# Mutations in an antibody Fv designed against ferrous iron transport protein A

The target was ferrous iron transport protein A from an Acidobacteriota bacterium.

Target sequence: MTGEPGVSLTELRTGDKARLVSMNPEVELRLFGFGLFPGIEIELLQRFPSYIIRCERTEVALETSVASQVRVTVVR

Starting Fv, with heavy (HC) and light (LC) chains each numbered sequentially: VH: EVQLQQSGAELVKPGSSVKISCKTSGDTFTKYFINWVKQSHGKSLEWIGNIFPLIGHIRYNQKFKGKATLTVDKSSSTAYIQLNSLTSEDSAVYYCARAPLSLSYYSSNYKVYWGQGTTLTVSS VL: DIVMTQSPASLSASVGDTVTITCRASEFIDKYLTWYQQKQGGSPQLLVYAASNLADAVPSRFSGSGSGTQFSLKINRLQPEDFGTYYCQHTYFYLLAFGGGTKLEIK

Predicted complex (target, then binder):
Amino acid sequence: MTGEPGVSLTELRTGDKARLVSMNPEVELRLFGFGLFPGIEIELLQRFPSYIIRCERTEVALETSVASQVRVTVVR
Amino acid sequence: EVQLQQSGAELVKPGSSVKISCKTSGDTFTKYFINWVKQSHGKSLEWIGNIFPLIGHIRYNQKFKGKATLTVDKSSSTAYIQLNSLTSEDSAVYYCARAPLSLSYYSSNYKVYWGQGTTLTVSS
Amino acid sequence: DIVMTQSPASLSASVGDTVTITCRASEFIDKYLTWYQQKQGGSPQLLVYAASNLADAVPSRFSGSGSGTQFSLKINRLQPEDFGTYYCQHTYFYLLAFGGGTKLEIK
Repeated sequence: MTGEPGVSLTELRTGDKARLVSMNPEVELRLFGFGLFPGIEIELLQRFPSYIIRCERTEVALETSVASQVRVTVVR
Repeated sequence: EVQLQQSGAELVKPGSSVKISCKTSGDTFTKYFINWVKQSHGKSLEWIGNIFPLIGHIRYNQKFKGKATLTVDKSSSTAYIQLNSLTSEDSAVYYCARAPLSLSYYSSNYKVYWGQGTTLTVSS
Repeated sequence: DIVMTQSPASLSASVGDTVTITCRASEFIDKYLTWYQQKQGGSPQLLVYAASNLADAVPSRFSGSGSGTQFSLKINRLQPEDFGTYYCQHTYFYLLAFGGGTKLEIK
């Protein structure tokens, strides 16, 4: 089995649940500050005008430039 | 130069608790996970858990929930592990380690810093 | 939980030999695998990160390979200082599990 880990957060559809895999170094500290770490499960609530994701009971809004730097795997 | 200095060896009685410290030197304490690792004599390394000091986020290996408690003191750049209800099975060397936050392909200079280890002996 | 299965558990070899140590993950971990060397009495030392990148000051006779679930550490032209214990570790999702270790002994 070979392949890249996950997909960009921006490839999710509204309502998708996913698990964070990785993120570019440029956004790591900012996202970790919100408690968004690799391994957590999120739900995508909105794609426009910004990406709104839910982690447990917290909602975080991410602009597209930040969201595109986050990789996730769809939860089955 | 990043250095992790752990507190000294402990000899304790069963049923007691112990707190081991890991003092880091450097300007980035809050920006890295501090990991704790157990190594019993002649055995493999076991990951206990880690803490992200900036927000106090903690993750435990399920095996160590209830046994270990991770804390930090940001003002002194020191991480702590407290081990409770000690038994002879807790006798081991305990390490702290600091790894980079980024686990992505984009990391170009990955370094991991280890403390010197703290020997815990729980004797009856 | 992702389990790391490392083989062999021990290995005897002579100076000058080439040896290979393998590590298998129970689930896909992409390239999020590190290799450590631990000499008796010391802390683990980073050898390889992201499956194939040598850490600073590690001799080029060491090489790592693999992705997904299957990984190898190869040591060419073994030197006396290479004997010790080797561990793989996954770093996927920050749930850091170690392999069981491989003790490399002089024959």

All structures and binding changes reported here were computational predictions, not experimental observations.

## Step 1: HC p.Ile55Val, HC p.Ser102Tyr and HC p.Leu103Gly

This variant was predicted to bind better than the starting design, and its mutations were carried forward. In CDR-H2, HC Val55 packed on target Gly33 and Phe37 as isoleucine had. In CDR-H3, HC Tyr102 gave up serine's hydrogen bonds to target Glu28, while HC Gly103 only grazed target Pro25 and Glu28. Neighbouring HC Leu101 reached target Leu29, but the contacts did not clearly explain the gain.

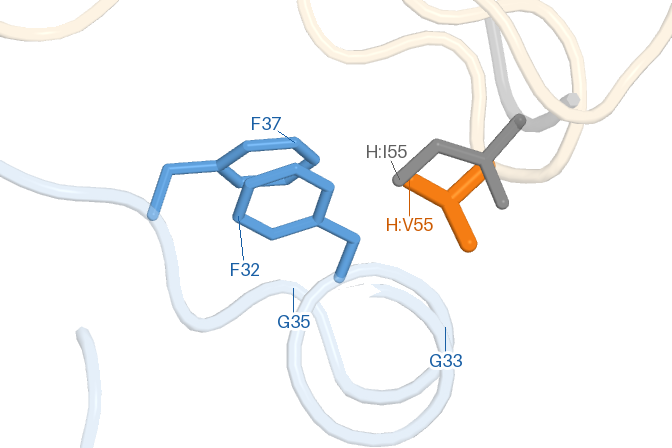
HC p.Ile55Val near target Gly33 and Phe37, with the old side chain gray, the new one orange and target residues blue. Each close-up shows one of several predicted models, with close polar atoms joined by dashes; the description keeps to bonds found in a majority of the models.

## Step 2: HC p.His57Phe, LC p.Tyr92Phe and LC p.Phe93Gly

The predicted change in binding was a large increase, making this the best design so far. The pose shifted, and HC Phe57 in CDR-H2 added target Phe32 to histidine's contact with Phe37. In CDR-L3, LC Phe92 packed on target Arg19, Pro38 and Gly39, where tyrosine had made no steady contact. LC Gly93 exchanged side-chain packing for a backbone hydrogen bond with target Pro38. Removing that ring may have let the loop approach more closely, although no mutation was tested alone.

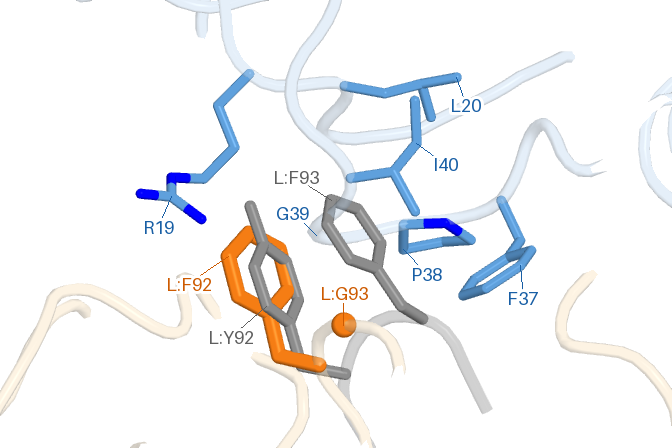
LC p.Phe93Gly and p.Tyr92Phe near target Arg19, Pro38 and Gly39, with the old binder laid onto the new pose.

## Step 3: HC p.Phe33Ile, HC p.Tyr102Arg and LC p.Gly93Tyr

In the model, this binder fell far short of the best design so far. No reliable pose emerged. The mutations removed the HC Phe33 ring (CDR-H1) from target Phe32 and the HC Tyr102 ring from target Pro38, and restored bulk at LC position 93. Their separate effects were unresolved.

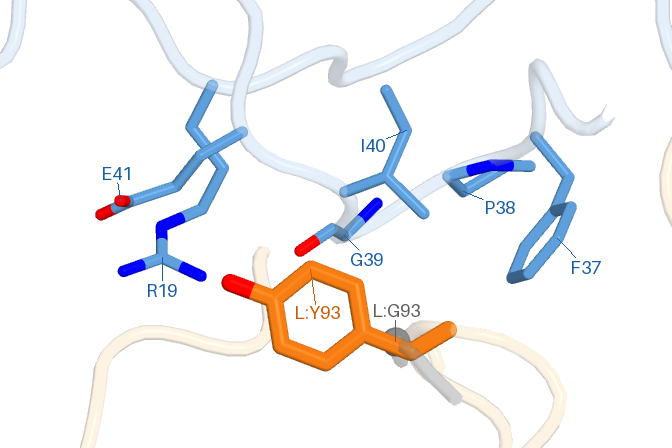
LC p.Gly93Tyr near target Pro38 and Gly39, with the variant laid onto the earlier pose.

## Step 4: HC p.Phe57Tyr and HC p.Gly103Pro

This variant showed greatly reduced predicted binding. HC Tyr57 kept target Phe37 but exchanged Phe32 for Gly35. HC Gly103 had by now formed a backbone hydrogen bond to target Glu28, which proline, lacking an amide hydrogen, could not donate. The adjacent backbone bond from HC Tyr102 also disappeared, suggesting that the loop's fit was disturbed.

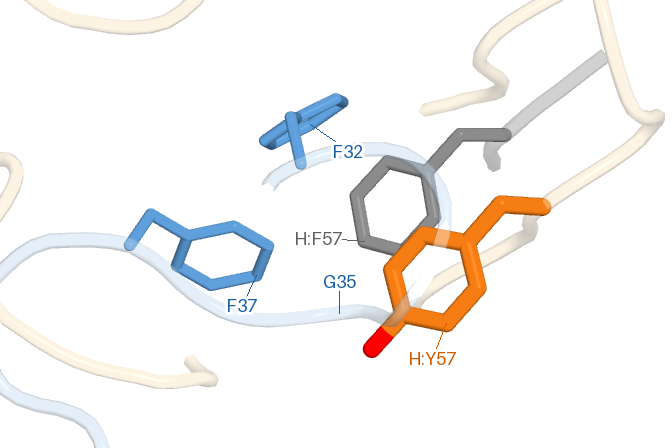
HC p.Phe57Tyr beside target Phe32, Gly35 and Phe37.

## Step 5: HC p.Phe33Leu, LC p.Tyr32Asn and LC p.Phe92Trp

With these mutations, modelled binding dropped sharply, and the binder could not be placed with confidence. LC Tyr32 in CDR-L1 had hydrogen-bonded to the target Val21 backbone and packed on Val21 and Pro38. Asparagine was probably too short to do both, although the changes facing target Phe32 and Arg19 may also have contributed.

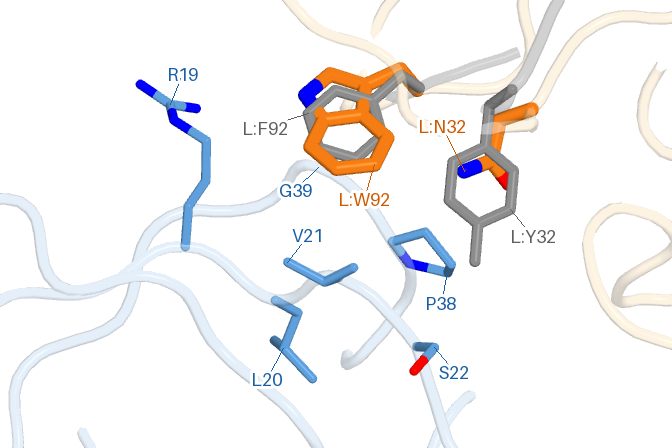
LC p.Phe92Trp and p.Tyr32Asn near target Arg19, Val21 and Pro38.

## Step 6: HC p.Arg59Leu and HC p.Gly103Arg

This pair was predicted to leave the binder far less able to bind. The pose was uncertain. HC Arg59 in CDR-H2 had only brushed target Phe37, whereas HC Gly103 had bonded to target Glu28. Placing a positive charge near that glutamate did not suffice, and the contacts left the cause open.

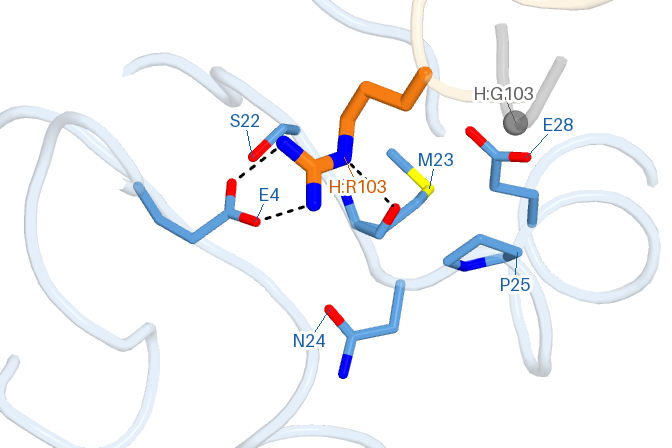
HC p.Gly103Arg near target Pro25 and Glu28.

## Step 7: HC p.Val55Arg and HC p.Arg59Tyr

The computed effect on binding was a large decrease. HC Arg55 hydrogen-bonded to the target Gly33 backbone but abandoned valine's packing on Phe32, while HC Tyr59 remained marginal. HC Phe33 and Phe52 also lost target Phe32. One polar bond apparently could not replace this hydrophobic cluster.

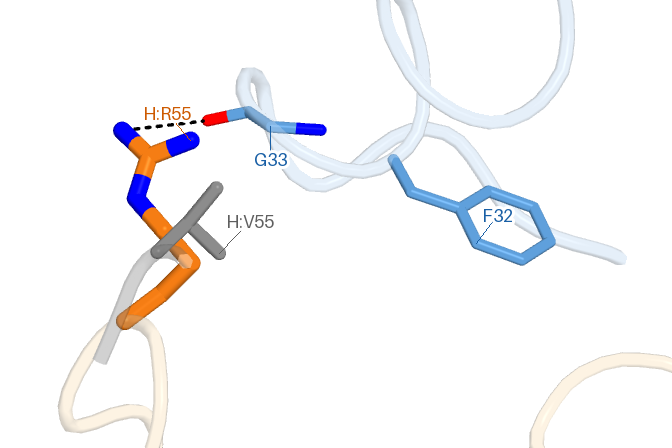
HC p.Val55Arg beside target Phe32 and Gly33.

## Step 8: HC p.Leu101Tyr and LC p.Tyr94Phe

This binder was predicted to underperform the best design so far by a wide margin. HC Tyr101 packed on target Glu28 and Leu29 as leucine had, and LC Phe94 in CDR-L3 added target Ile40 to Phe37. LC Glu27 gained a salt bridge with target Arg19, while HC Val55 lost target Phe32. These modest changes did not explain the size of the loss.

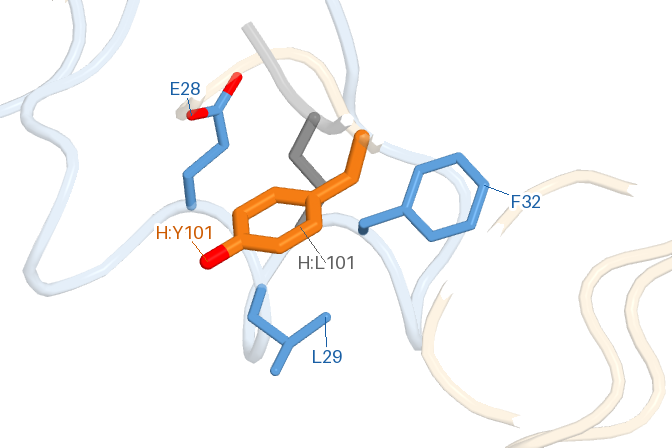
HC p.Leu101Tyr beside target Glu28, Leu29 and Phe32.

## Step 9: HC p.Val55Ile, HC p.Tyr102Ser and LC p.Gly93Tyr

This variant showed reduced binding in the model. Two mutations restored starting residues, and the third returned a ring to LC position 93, trading the backbone bond with target Pro38 for packing. The pose shifted and early contacts reappeared: HC Ile55 lay on target Gly33 and Phe37, and HC Ser102 bonded to target Glu28. HC positions 55 and 57 both lost target Phe32, consistent with a return towards the earlier arrangement.

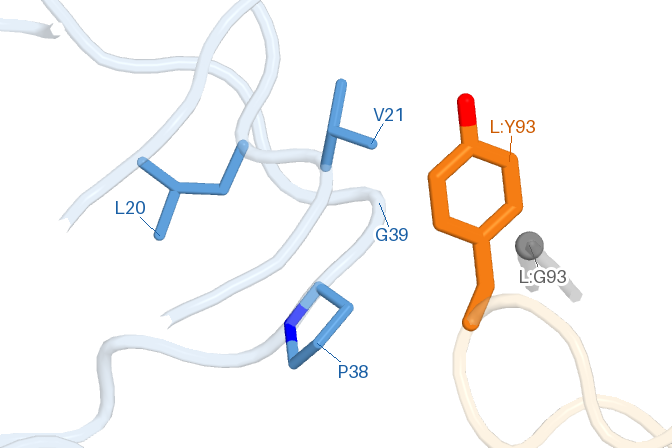
LC p.Gly93Tyr near target Val21, Pro38 and Gly39, with the old binder laid onto the new pose.

## Step 10: HC p.Phe33Tyr and LC p.Phe92Trp

With this pair, predicted binding fell. LC Trp92 retained phenylalanine's contacts with target Arg19, Pro38 and Gly39. HC Tyr33 left target Phe32, packing on Phe37 and hydrogen-bonding to Glu28, and HC Leu54 lost target Leu29. The added hydroxyl may have drawn the ring away from a more useful hydrophobic contact.

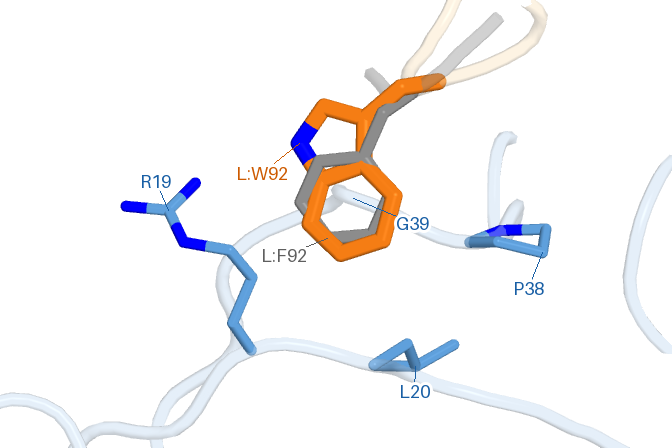
LC p.Phe92Trp beside target Arg19, Pro38 and Gly39.

## Step 11: HC p.Phe33Ile, HC p.Gly103Trp and LC p.Tyr94Asn

These mutations were predicted to leave binding about unchanged, and were not retained. HC Ile33 still packed on target Phe32. HC Trp103 preserved the backbone bond to target Glu28 and added packing on Pro25, so this position could accommodate bulk. LC Asn94 exchanged packing on target Phe37 for a hydrogen bond to Glu56. Gains and losses may have cancelled.

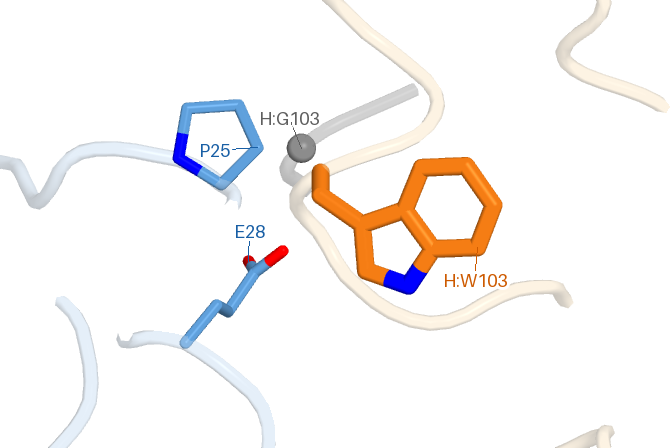
HC p.Gly103Trp beside target Pro25 and Glu28.

## Step 12: HC p.Tyr102Glu, HC p.Tyr106Met and LC p.Tyr32Leu

The modelled change in binding was a steep decrease, with no dependable pose. The replaced tyrosines had contacted target Glu28 and Pro38 (HC Tyr102), Pro25 (HC Tyr106, CDR-H3), and Val21 and Pro38 (LC Tyr32). HC Glu102 might have repelled target Glu28, and LC Leu32 had no hydroxyl to offer the target backbone.

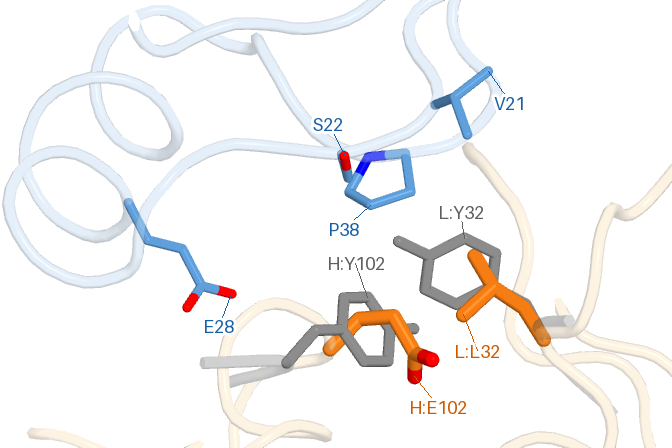
HC p.Tyr102Glu and LC p.Tyr32Leu near target Val21, Glu28 and Pro38, with the variant laid onto the earlier pose.

## Step 13: HC p.Leu54Asn, LC p.Tyr32Val and LC p.Tyr94Trp

This binder was computed to perform far below the best design so far, and its placement was uncertain. HC Asn54 put a polar group where CDR-H2 had packed on target Leu29, and LC Trp94 enlarged the ring facing target Phe37. As in steps 5 and 12, replacing LC Tyr32 coincided with loss of the pose, suggesting an anchoring role.

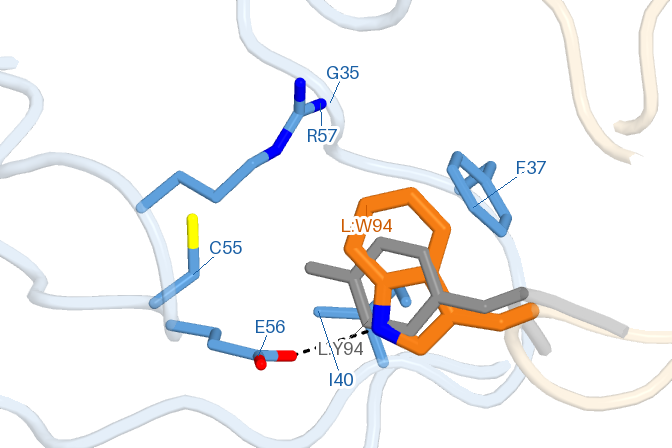
LC p.Tyr94Trp near target Phe37, Ile40 and Glu56.

## Step 14: HC p.Tyr102Gly, HC p.Gly103Asp and HC p.Tyr106His

This variant showed much weaker predicted binding. Both backbone bonds to target Glu28 were lost, and HC Asp103 placed a negative, probably repulsive, charge beside it. HC Gly102 made only glancing contacts, although HC His106 kept target Pro25. HC Val55 and Phe57 also slipped off target Phe32.

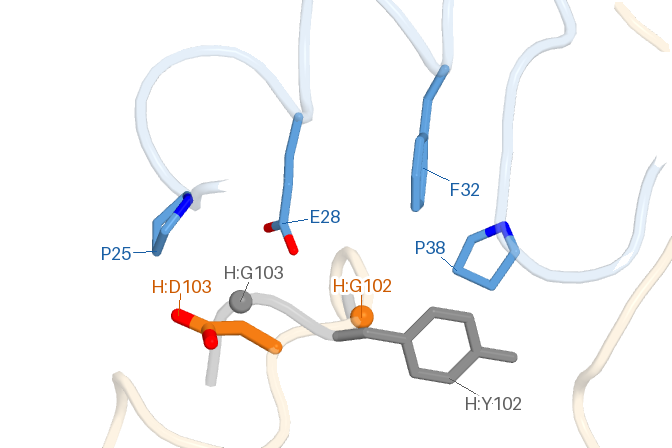
HC p.Tyr102Gly and p.Gly103Asp near target Glu28, Phe32 and Pro38.

## Step 15: HC p.Tyr102Pro, HC p.Gly103Asn and LC p.Phe92Tyr

With these mutations, computed binding dropped steeply, and no convincing pose remained. Proline removed the backbone amide hydrogen at HC position 102 and may, with HC Asn103, have reshaped the loop facing target Glu28. LC Tyr92 restored a residue that had made no steady contact before step 2.

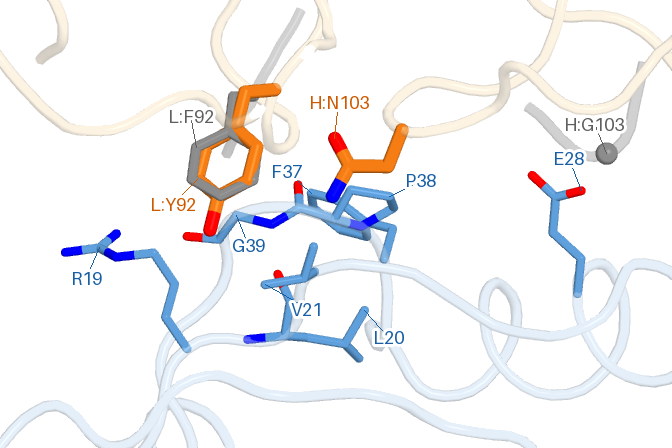
LC p.Phe92Tyr and HC p.Gly103Asn near target Arg19, Glu28 and Pro38, with the variant laid onto the earlier pose.

## Step 16: HC p.Tyr102Ala, HC p.Tyr106Asp and LC p.Tyr94Asn

This combination was expected to leave the binder much less able to bind. HC Ala102 merely skimmed target Glu28, Phe32 and Pro38, and HC Asp106 lost target Pro25. LC Asn94 bonded to target Glu56 as in the neutral step 11, so the loss more likely arose from removing the CDR-H3 rings.

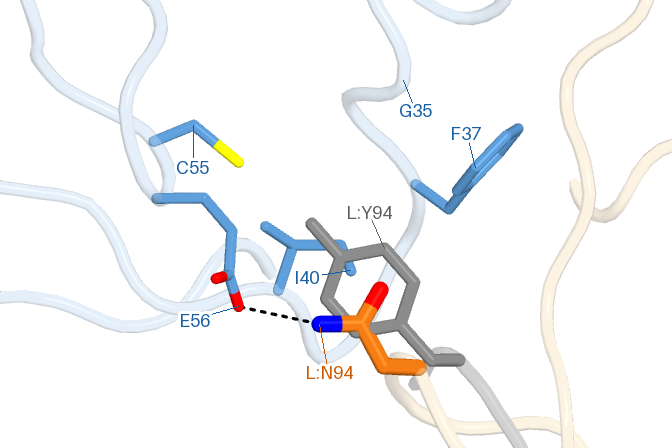
LC p.Tyr94Asn near target Phe37 and Glu56.

## Step 17: HC p.Phe52Leu and LC p.Asp30Ser

The predicted change in binding was an increase, and both mutations were kept. HC Leu52 in CDR-H2 retained packing on target Leu29 and Phe32, and its smaller size may have let HC Val55 reach target Leu29 and Gly33. LC Ser30 in CDR-L1 touched target Val21 more lightly than aspartate had. HC Tyr106 gained a hydrogen bond to target Glu4, possibly helped by removal of the acidic residue.

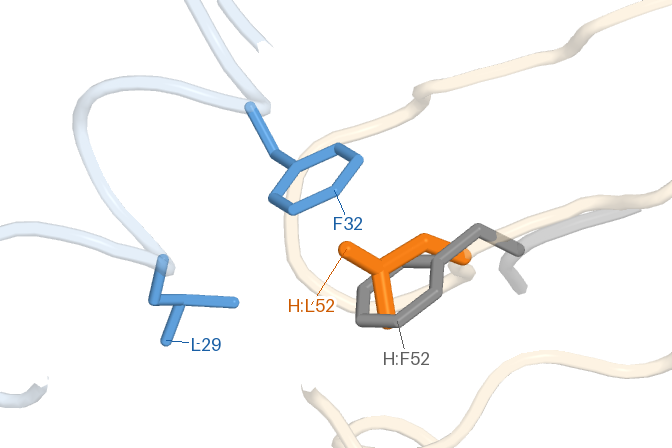
HC p.Phe52Leu beside target Leu29 and Phe32.

## The final design and the target's preferences

The best design overall combined steps 1, 2 and 17, and was predicted to bind far better than the starting Fv.

Final sequence: VH: EVQLQQSGAELVKPGSSVKISCKTSGDTFTKYFINWVKQSHGKSLEWIGNILPLVGFIRYNQKFKGKATLTVDKSSSTAYIQLNSLTSEDSAVYYCARAPLYGSYYSSNYKVYWGQGTTLTVSS VL: DIVMTQSPASLSASVGDTVTITCRASEFISKYLTWYQQKQGGSPQLLVYAASNLADAVPSRFSGSGSGTQFSLKINRLQPEDFGTYYCQHTFGYLLAFGGGTKLEIK

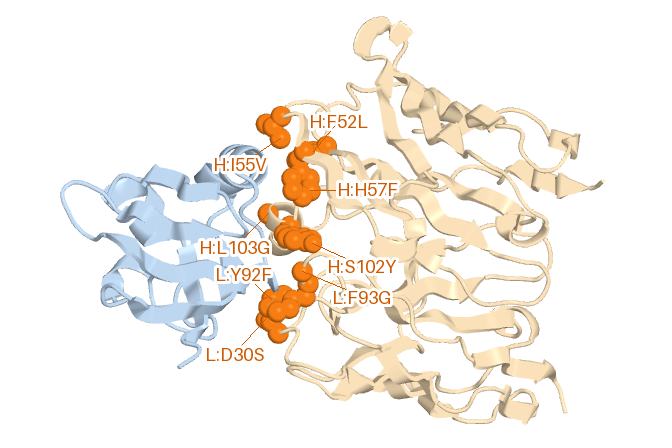
The final complex, with the target pale blue, the binder pale orange and side chains differing from the start as orange spheres.

The predictions favored hydrophobic cover for target Leu29, Phe32 and Phe37: aliphatic residues at HC positions 52, 54, 55 and 101, and phenylalanine at HC positions 33 and 57. They favored backbone hydrogen bonds to target Glu28 from HC Tyr102 and Gly103, with HC Tyr106 on target Pro25. Around target Pro38, they favored LC Phe92 for packing, LC Gly93 for backbone bonding, and LC Tyr32, whose hydroxyl could reach the target Val21 backbone. At the periphery, LC Glu27 and Lys31 formed salt bridges with target Arg19 and Glu4, and LC Tyr94 hydrogen-bonded to target Glu56.

The predictions disfavored proline or acidic residues at HC positions 102 and 103, polar groups in the cluster around target Phe32, a returning ring at LC position 93, and loss of HC Tyr102 or LC Tyr32. Because every step combined mutations, these preferences remained inferences.